# Side-chain substitutions in a minibinder against a HypC-family chaperone

The target is a HypC/HybG/HupF family hydrogenase formation chaperone: MCLAYPGKVVKIDGNDGEVDFGGFTKKVNLMLMPEIKIGDYVLVHAGFAISKTTEEDAIETLTALKEIRDAFYEERREIHKEGV

The starting design is an 86-residue helical minibinder: SPLANYSPEEQRALMLINRQLRRAVRNVRSGRLSGRETVRAIKRAFREEGMDEGFEMMVDLMDNPDAQGELVELLEEAAALEAAQQ

Much of the site is a helical stretch of the target, where hydrophobic Leu65, Ile68 and Phe72 lie among charged residues such as Glu67, Glu75 and Arg76. The rest comprises the target's N-terminus and a patch of strands and loops around Tyr5, Phe24 and Lys26. All structures and binding outcomes here are computed, and none has been checked by experiment. Each round modifies the parent, meaning the best design so far.

1. V72M replaces a valine on binder helix 4 that rests against the target's Tyr5 and Phe24. In this variant, the binder's predicted hold on the target is stronger. Methionine keeps those neighbors and also reaches the target's Phe21 and Val44, so its longer, flexible chain probably fills the hydrophobic patch better. It becomes the parent.

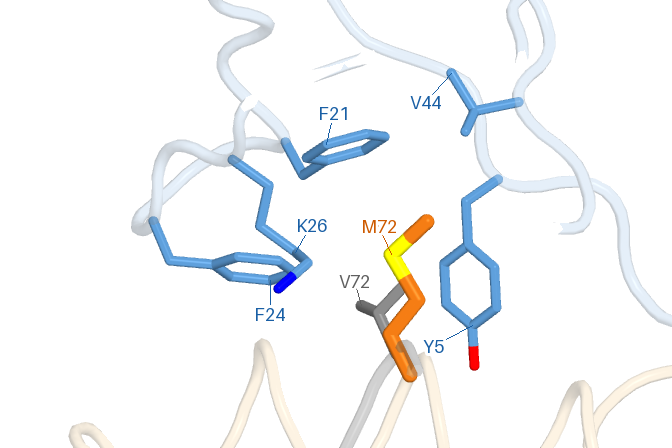
V72M, with the old side chain in gray, the new one in orange, and target residues Tyr5, Phe21, Phe24, Lys26 and Val44 in blue. These views use one predicted model apiece and draw its polar contacts as dashes; the discussion ignores those that don't recur across predictions.

2. V39I+Q68L+M72V changes binder Val39, which touches the target's Ala71, Phe72 and Glu75, along with binder Gln68 and Met72, both against target Phe24. The modelled consequence is weakened binding. Isoleucine keeps the same partners and leucine adds target Arg69, but valine at 72 retains only Tyr5. Undoing round 1 plausibly contributes.

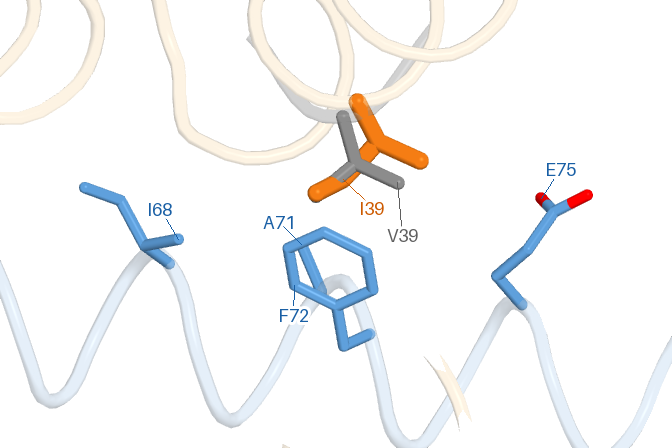
V39I beside target Ile68, Ala71, Phe72 and Glu75.

3. L21F+R40A+F55N replaces a leucine against the target's Leu65 and Ile68, an arginine paired with its Glu75, and a phenylalanine against its Phe72 and Glu75. Per the model, binding moves sharply downward. Binder Phe21 loses target Ile68, the salt bridge disappears, and binder Asn55 only grazes target Phe72. Any of these losses could matter.

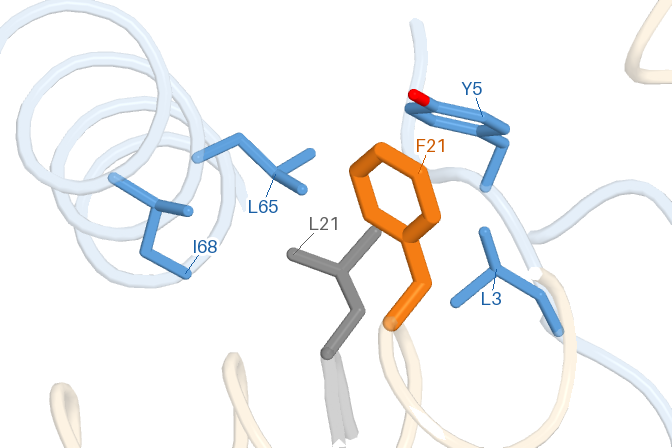
L21F beside target Leu3, Tyr5, Leu65 and Ile68.

4. V28K+G35W+L75V alters a valine nestled against the target's Ala64, Glu67 and Ile68, a glycine whose backbone hydrogen-bonds to its Glu67, and a leucine brushing its Tyr5. Following these substitutions, the binder is expected to bind far less tightly. The complex cannot be placed reliably, leaving no contacts to interpret. Crowding by lysine and tryptophan is one possibility.

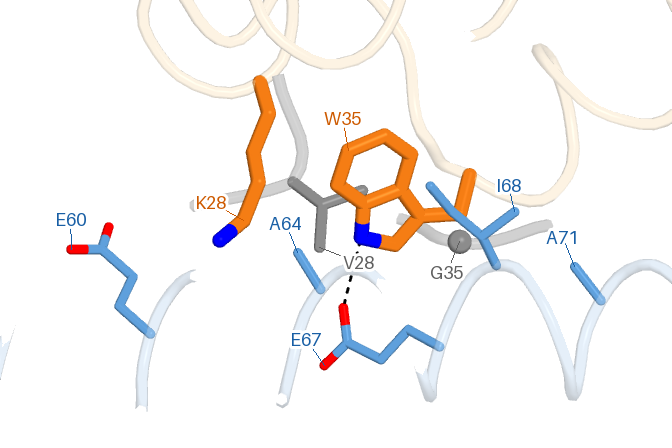
V28K and G35W near target Glu60, Ala64, Glu67, Ile68 and Ala71.

5. Q68Y puts an aromatic ring on binder helix 4, where glutamine touches target Phe24. The mutant is predicted to bind less avidly than the parent. Tyrosine still meets Phe24, but binder Met72 loses target Val44, and binder Arg40 loses its salt bridge. The ring may disturb nearby packing without adding a partner.

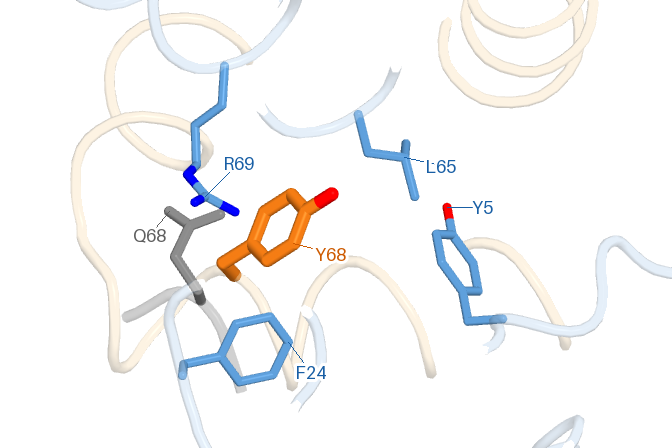
Q68Y beside target Tyr5, Phe24, Leu65 and Arg69.

6. L21V+F55I+E73D shrinks binder Leu21 and Phe55, both against the target's helical stretch, and binder Glu73, which pairs with target Lys26. As a result, much predicted affinity is lost. Aspartate keeps the salt bridge, but valine only skims target Leu3 and Leu65, and isoleucine has no lasting contact. Lost hydrophobic packing is the likely cost.

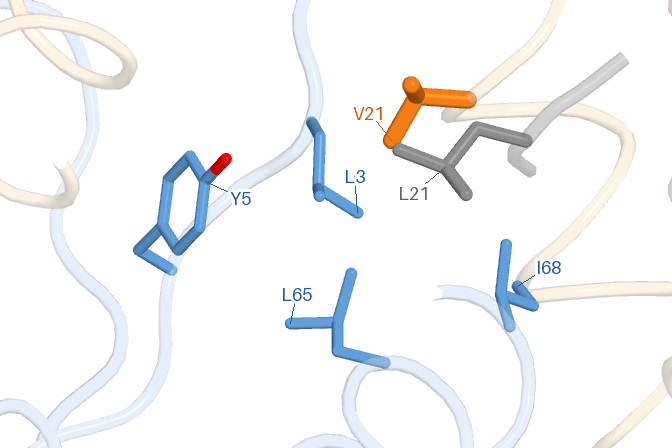
L21V beside target Leu3, Tyr5, Leu65 and Ile68.

7. D63T replaces an aspartate on binder helix 3 that touches target Tyr73 and forms a salt bridge with Arg76. In this variant, the modelled hold is stronger. Threonine keeps both neighbors, hydrogen-bonds to Arg76, gains a backbone hydrogen bond with Tyr73, and reaches target Phe72. A methyl group plus a hydroxyl seems to suit this partly aromatic, partly polar spot. The substitution joins V72M in the parent.

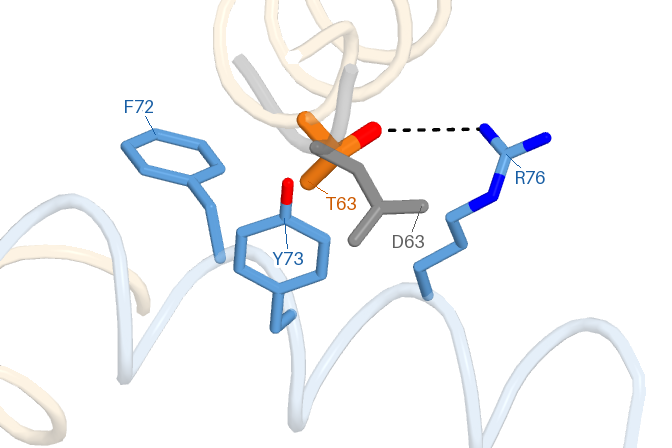
D63T beside target Phe72, Tyr73 and Arg76.

8. I17M changes an isoleucine on binder helix 1 that has no consistent target contact. The computed consequence is essentially preserved binding. Methionine finds no partner either, and binder Thr63 loses its hydrogen bond to target Arg76 at no evident cost. The parent stays.

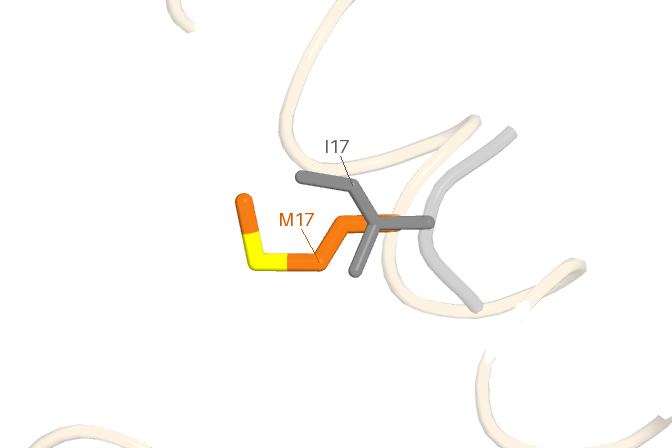
I17M, with no target residue close enough to draw.

9. R22A removes an arginine that lies along the target's Met1, Cys2 and Leu3 and hydrogen-bonds to the Met1 backbone. Per the model, binding moves neither up nor down appreciably. Alanine merely brushes Met1, suggesting that arginine's contacts bring little net benefit. The substitution is not kept.

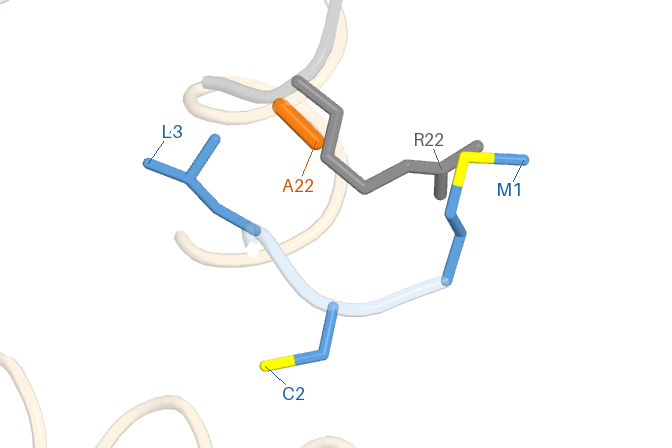
R22A beside target Met1, Cys2 and Leu3.

10. L21Y enlarges the binder's helix 1 leucine, here touching target Leu3 and Leu65. Following this substitution, the binder is expected to bind less tightly. Tyrosine adds target Tyr5, but binder Asn18, Arg22 and Val25 lose contacts with the target's N-terminus. The ring may nudge that segment aside.

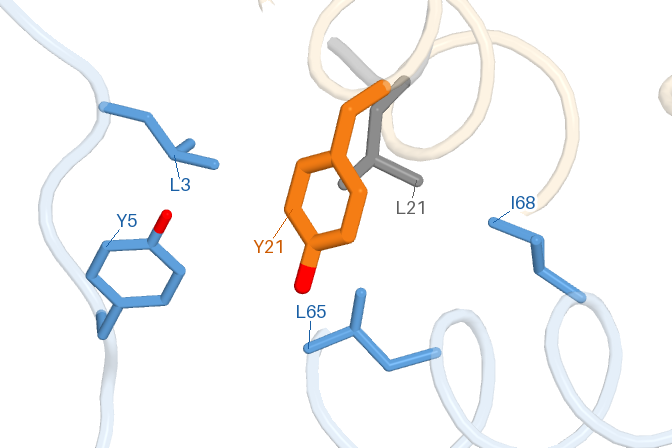
L21Y beside target Leu3, Tyr5, Leu65 and Ile68.

11. I17M+R22M+L33M replaces the arginine along the target's N-terminus, plus binder Ile17 and loop residue Leu33, both without stable target contacts. By prediction, the mutant should bind more avidly than the parent. Binder Met17 now reaches target Phe72, binder Met22 lies along target Met1, Cys2 and Leu3, and binder Met33 stays off the interface. Extra nonpolar packing may help, but I17M alone was neutral and no single substitution can be credited. All three carry forward.

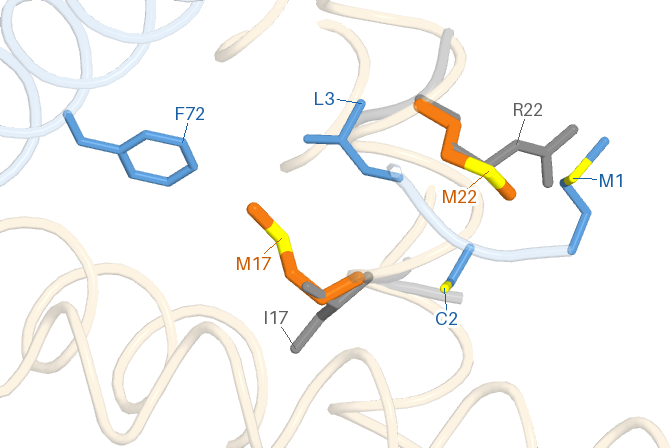
R22M and I17M with target Met1, Cys2, Leu3 and Phe72.

12. T38Y+K43Y+Q68M replaces a threonine grazing the target's Ile68, a lysine paired with its Glu75, and a glutamine that touches its Phe24 and hydrogen-bonds to its Arg69. The result is a large loss of predicted affinity. Neither tyrosine settles against the target, while methionine keeps glutamine's neighbors without the hydrogen bond. Losing these polar links probably hurts.

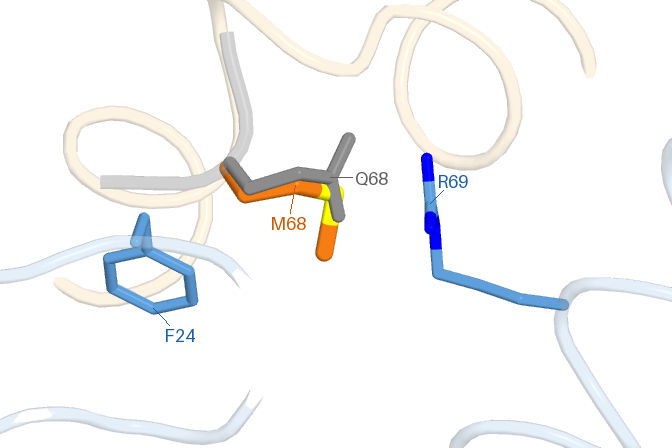
Q68M beside target Phe24 and Arg69.

13. N18A+T63D+M72V reverses rounds 1 and 7 and removes an asparagine that touches target Cys2 and hydrogen-bonds to the Met1 backbone. In this variant, the predicted hold is far weaker. Alanine disengages, aspartate regains its salt bridge but loses target Phe72, and valine gives up target Phe21, Lys26 and Val44. This fits the earlier rounds, though asparagine's share is unresolved.

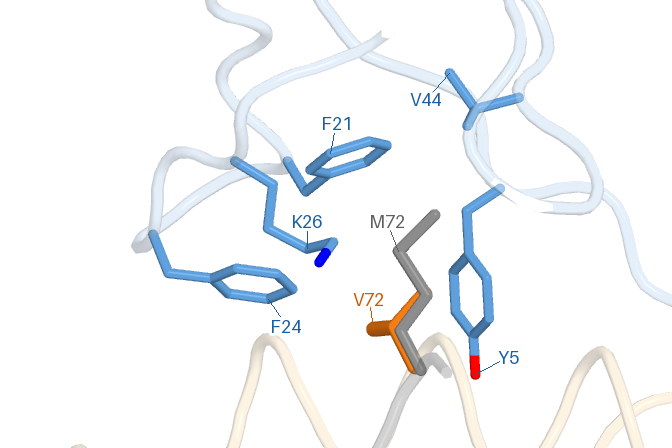
M72V among target Tyr5, Phe21, Phe24, Lys26 and Val44.

14. T38S trims a methyl group from a threonine on binder helix 2 that only skims target Ile68. The modelled consequence is roughly preserved binding. Serine makes the same faint contact, so the methyl appears dispensable. The parent is retained.

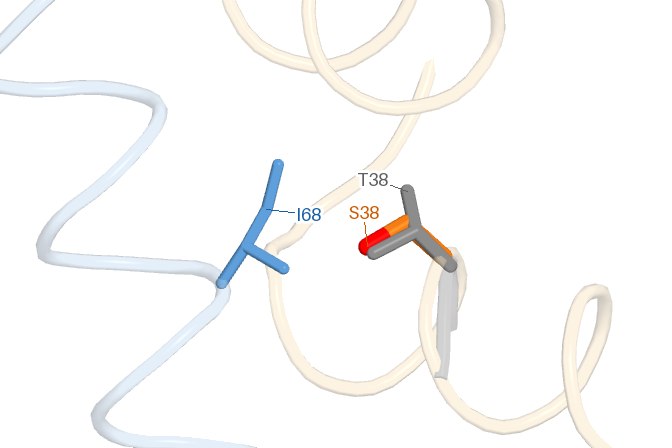
T38S beside target Ile68.

15. N18S+M22A+Q68F shortens the binder's Asn18 and Met22, both at the target's N-terminus, and replaces the glutamine by its Phe24 and Arg69. Computed binding moves steeply downward. Serine loses contact, alanine keeps only target Met1, and phenylalanine lacks the hydrogen bond to Arg69. Binder Met72 also loses target Phe21 and Phe24, again suggesting that a ring at binder position 68 disrupts its neighbor.

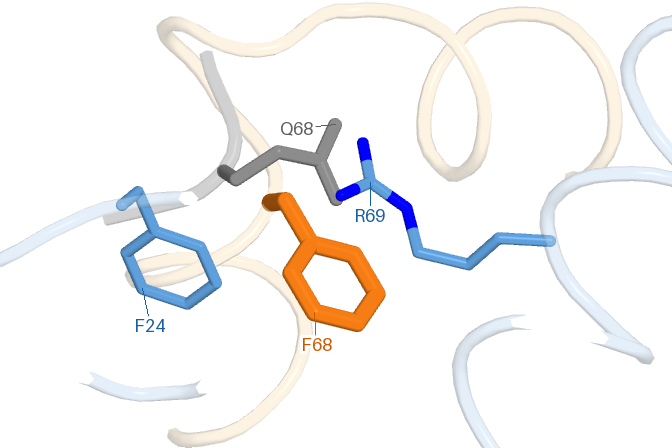
Q68F beside target Phe24 and Arg69.

16. V59E+T63D+M72V combines the reversals of round 13 with a charge in place of a valine touching target Phe72, Arg76 and Ile79. Following these substitutions, the binder is expected to bind much less tightly. Glutamate keeps only Phe72, and binder positions 63 and 72 shed packing again. New salt bridges from binder Arg36 and Arg40 to target Glu75 apparently cannot compensate.

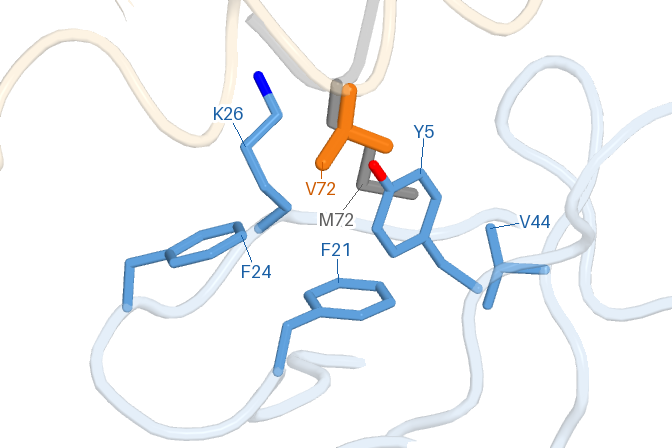
M72V with target Tyr5, Phe21, Phe24, Lys26 and Val44.

17. I42M swaps an isoleucine on binder helix 2 that leans on target Phe72. In the model, the mutant should bind about as well as the parent. Methionine keeps that contact, while binder Met58 takes over from Met17 against the same ring, perhaps an even trade. The substitution is not kept.

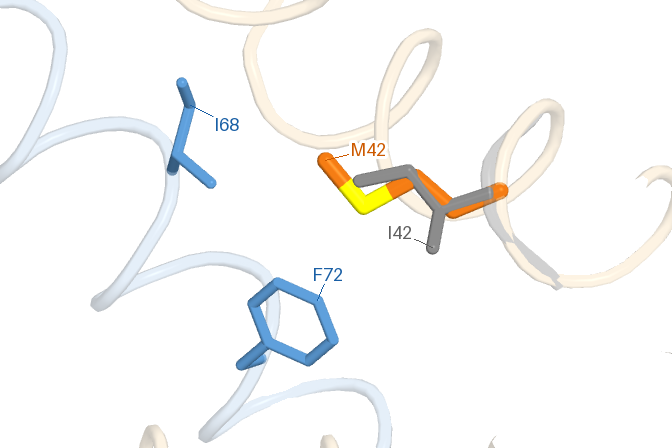
I42M beside target Ile68 and Phe72.

The best design of the series comes from round 11 and carries I17M+R22M+L33M+D63T+V72M. Its interface is confidently modelled, and it is predicted to bind far better than the start.

Its sequence is: SPLANYSPEEQRALMLMNRQLMRAVRNVRSGRMSGRETVRAIKRAFREEGMDEGFEMMVDLMTNPDAQGELMELLEEAAALEAAQQ

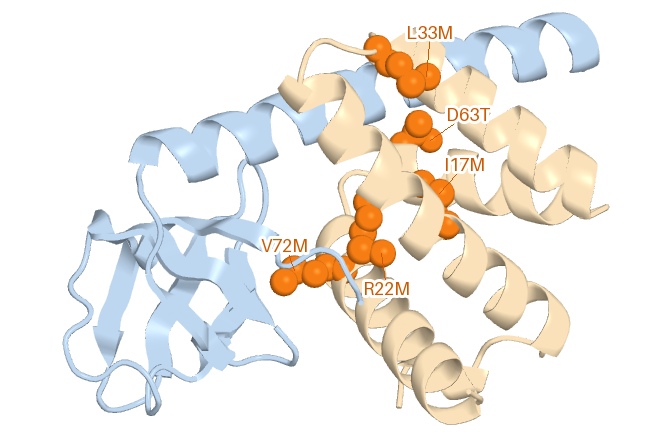
The final complex, with the target in pale blue, the binder in pale orange, and side chains that differ from the start as orange spheres.

The predictions most clearly favor methionine at binder position 72, reaching across the target's Tyr5, Phe21, Phe24 and Val44, and threonine at 63, combining packing with hydrogen bonding. Leucine is preferred at binder position 21 and glutamine at 68. Tyrosine alone lowers predicted binding at either, and every other replacement there appears in a poorer combination.

Along the target's helical stretch, the favored design places binder Leu21, Val25 and Val28 over target Leu65 and Ile68, and surrounds target Phe72 with the hydrophobic Val39, Ile42, Phe55, Val59 and Met62. Binder Arg29, Arg36 and Lys43 meet the flanking acids, while binder Asn18 hydrogen-bonds to the target's N-terminal backbone. Most of these roles rest on modelled contacts or grouped substitutions. Methionines at binder positions 17, 22 and 33 are favored as a set, and alanine at 22, serine at 38 and methionine at 42 are each tolerated.

The predictions disfavor combinations that shrink the central hydrophobic side chains, put charges at binder positions 28 or 59, add bulk at Gly35, or remove polar links without a compensating fit.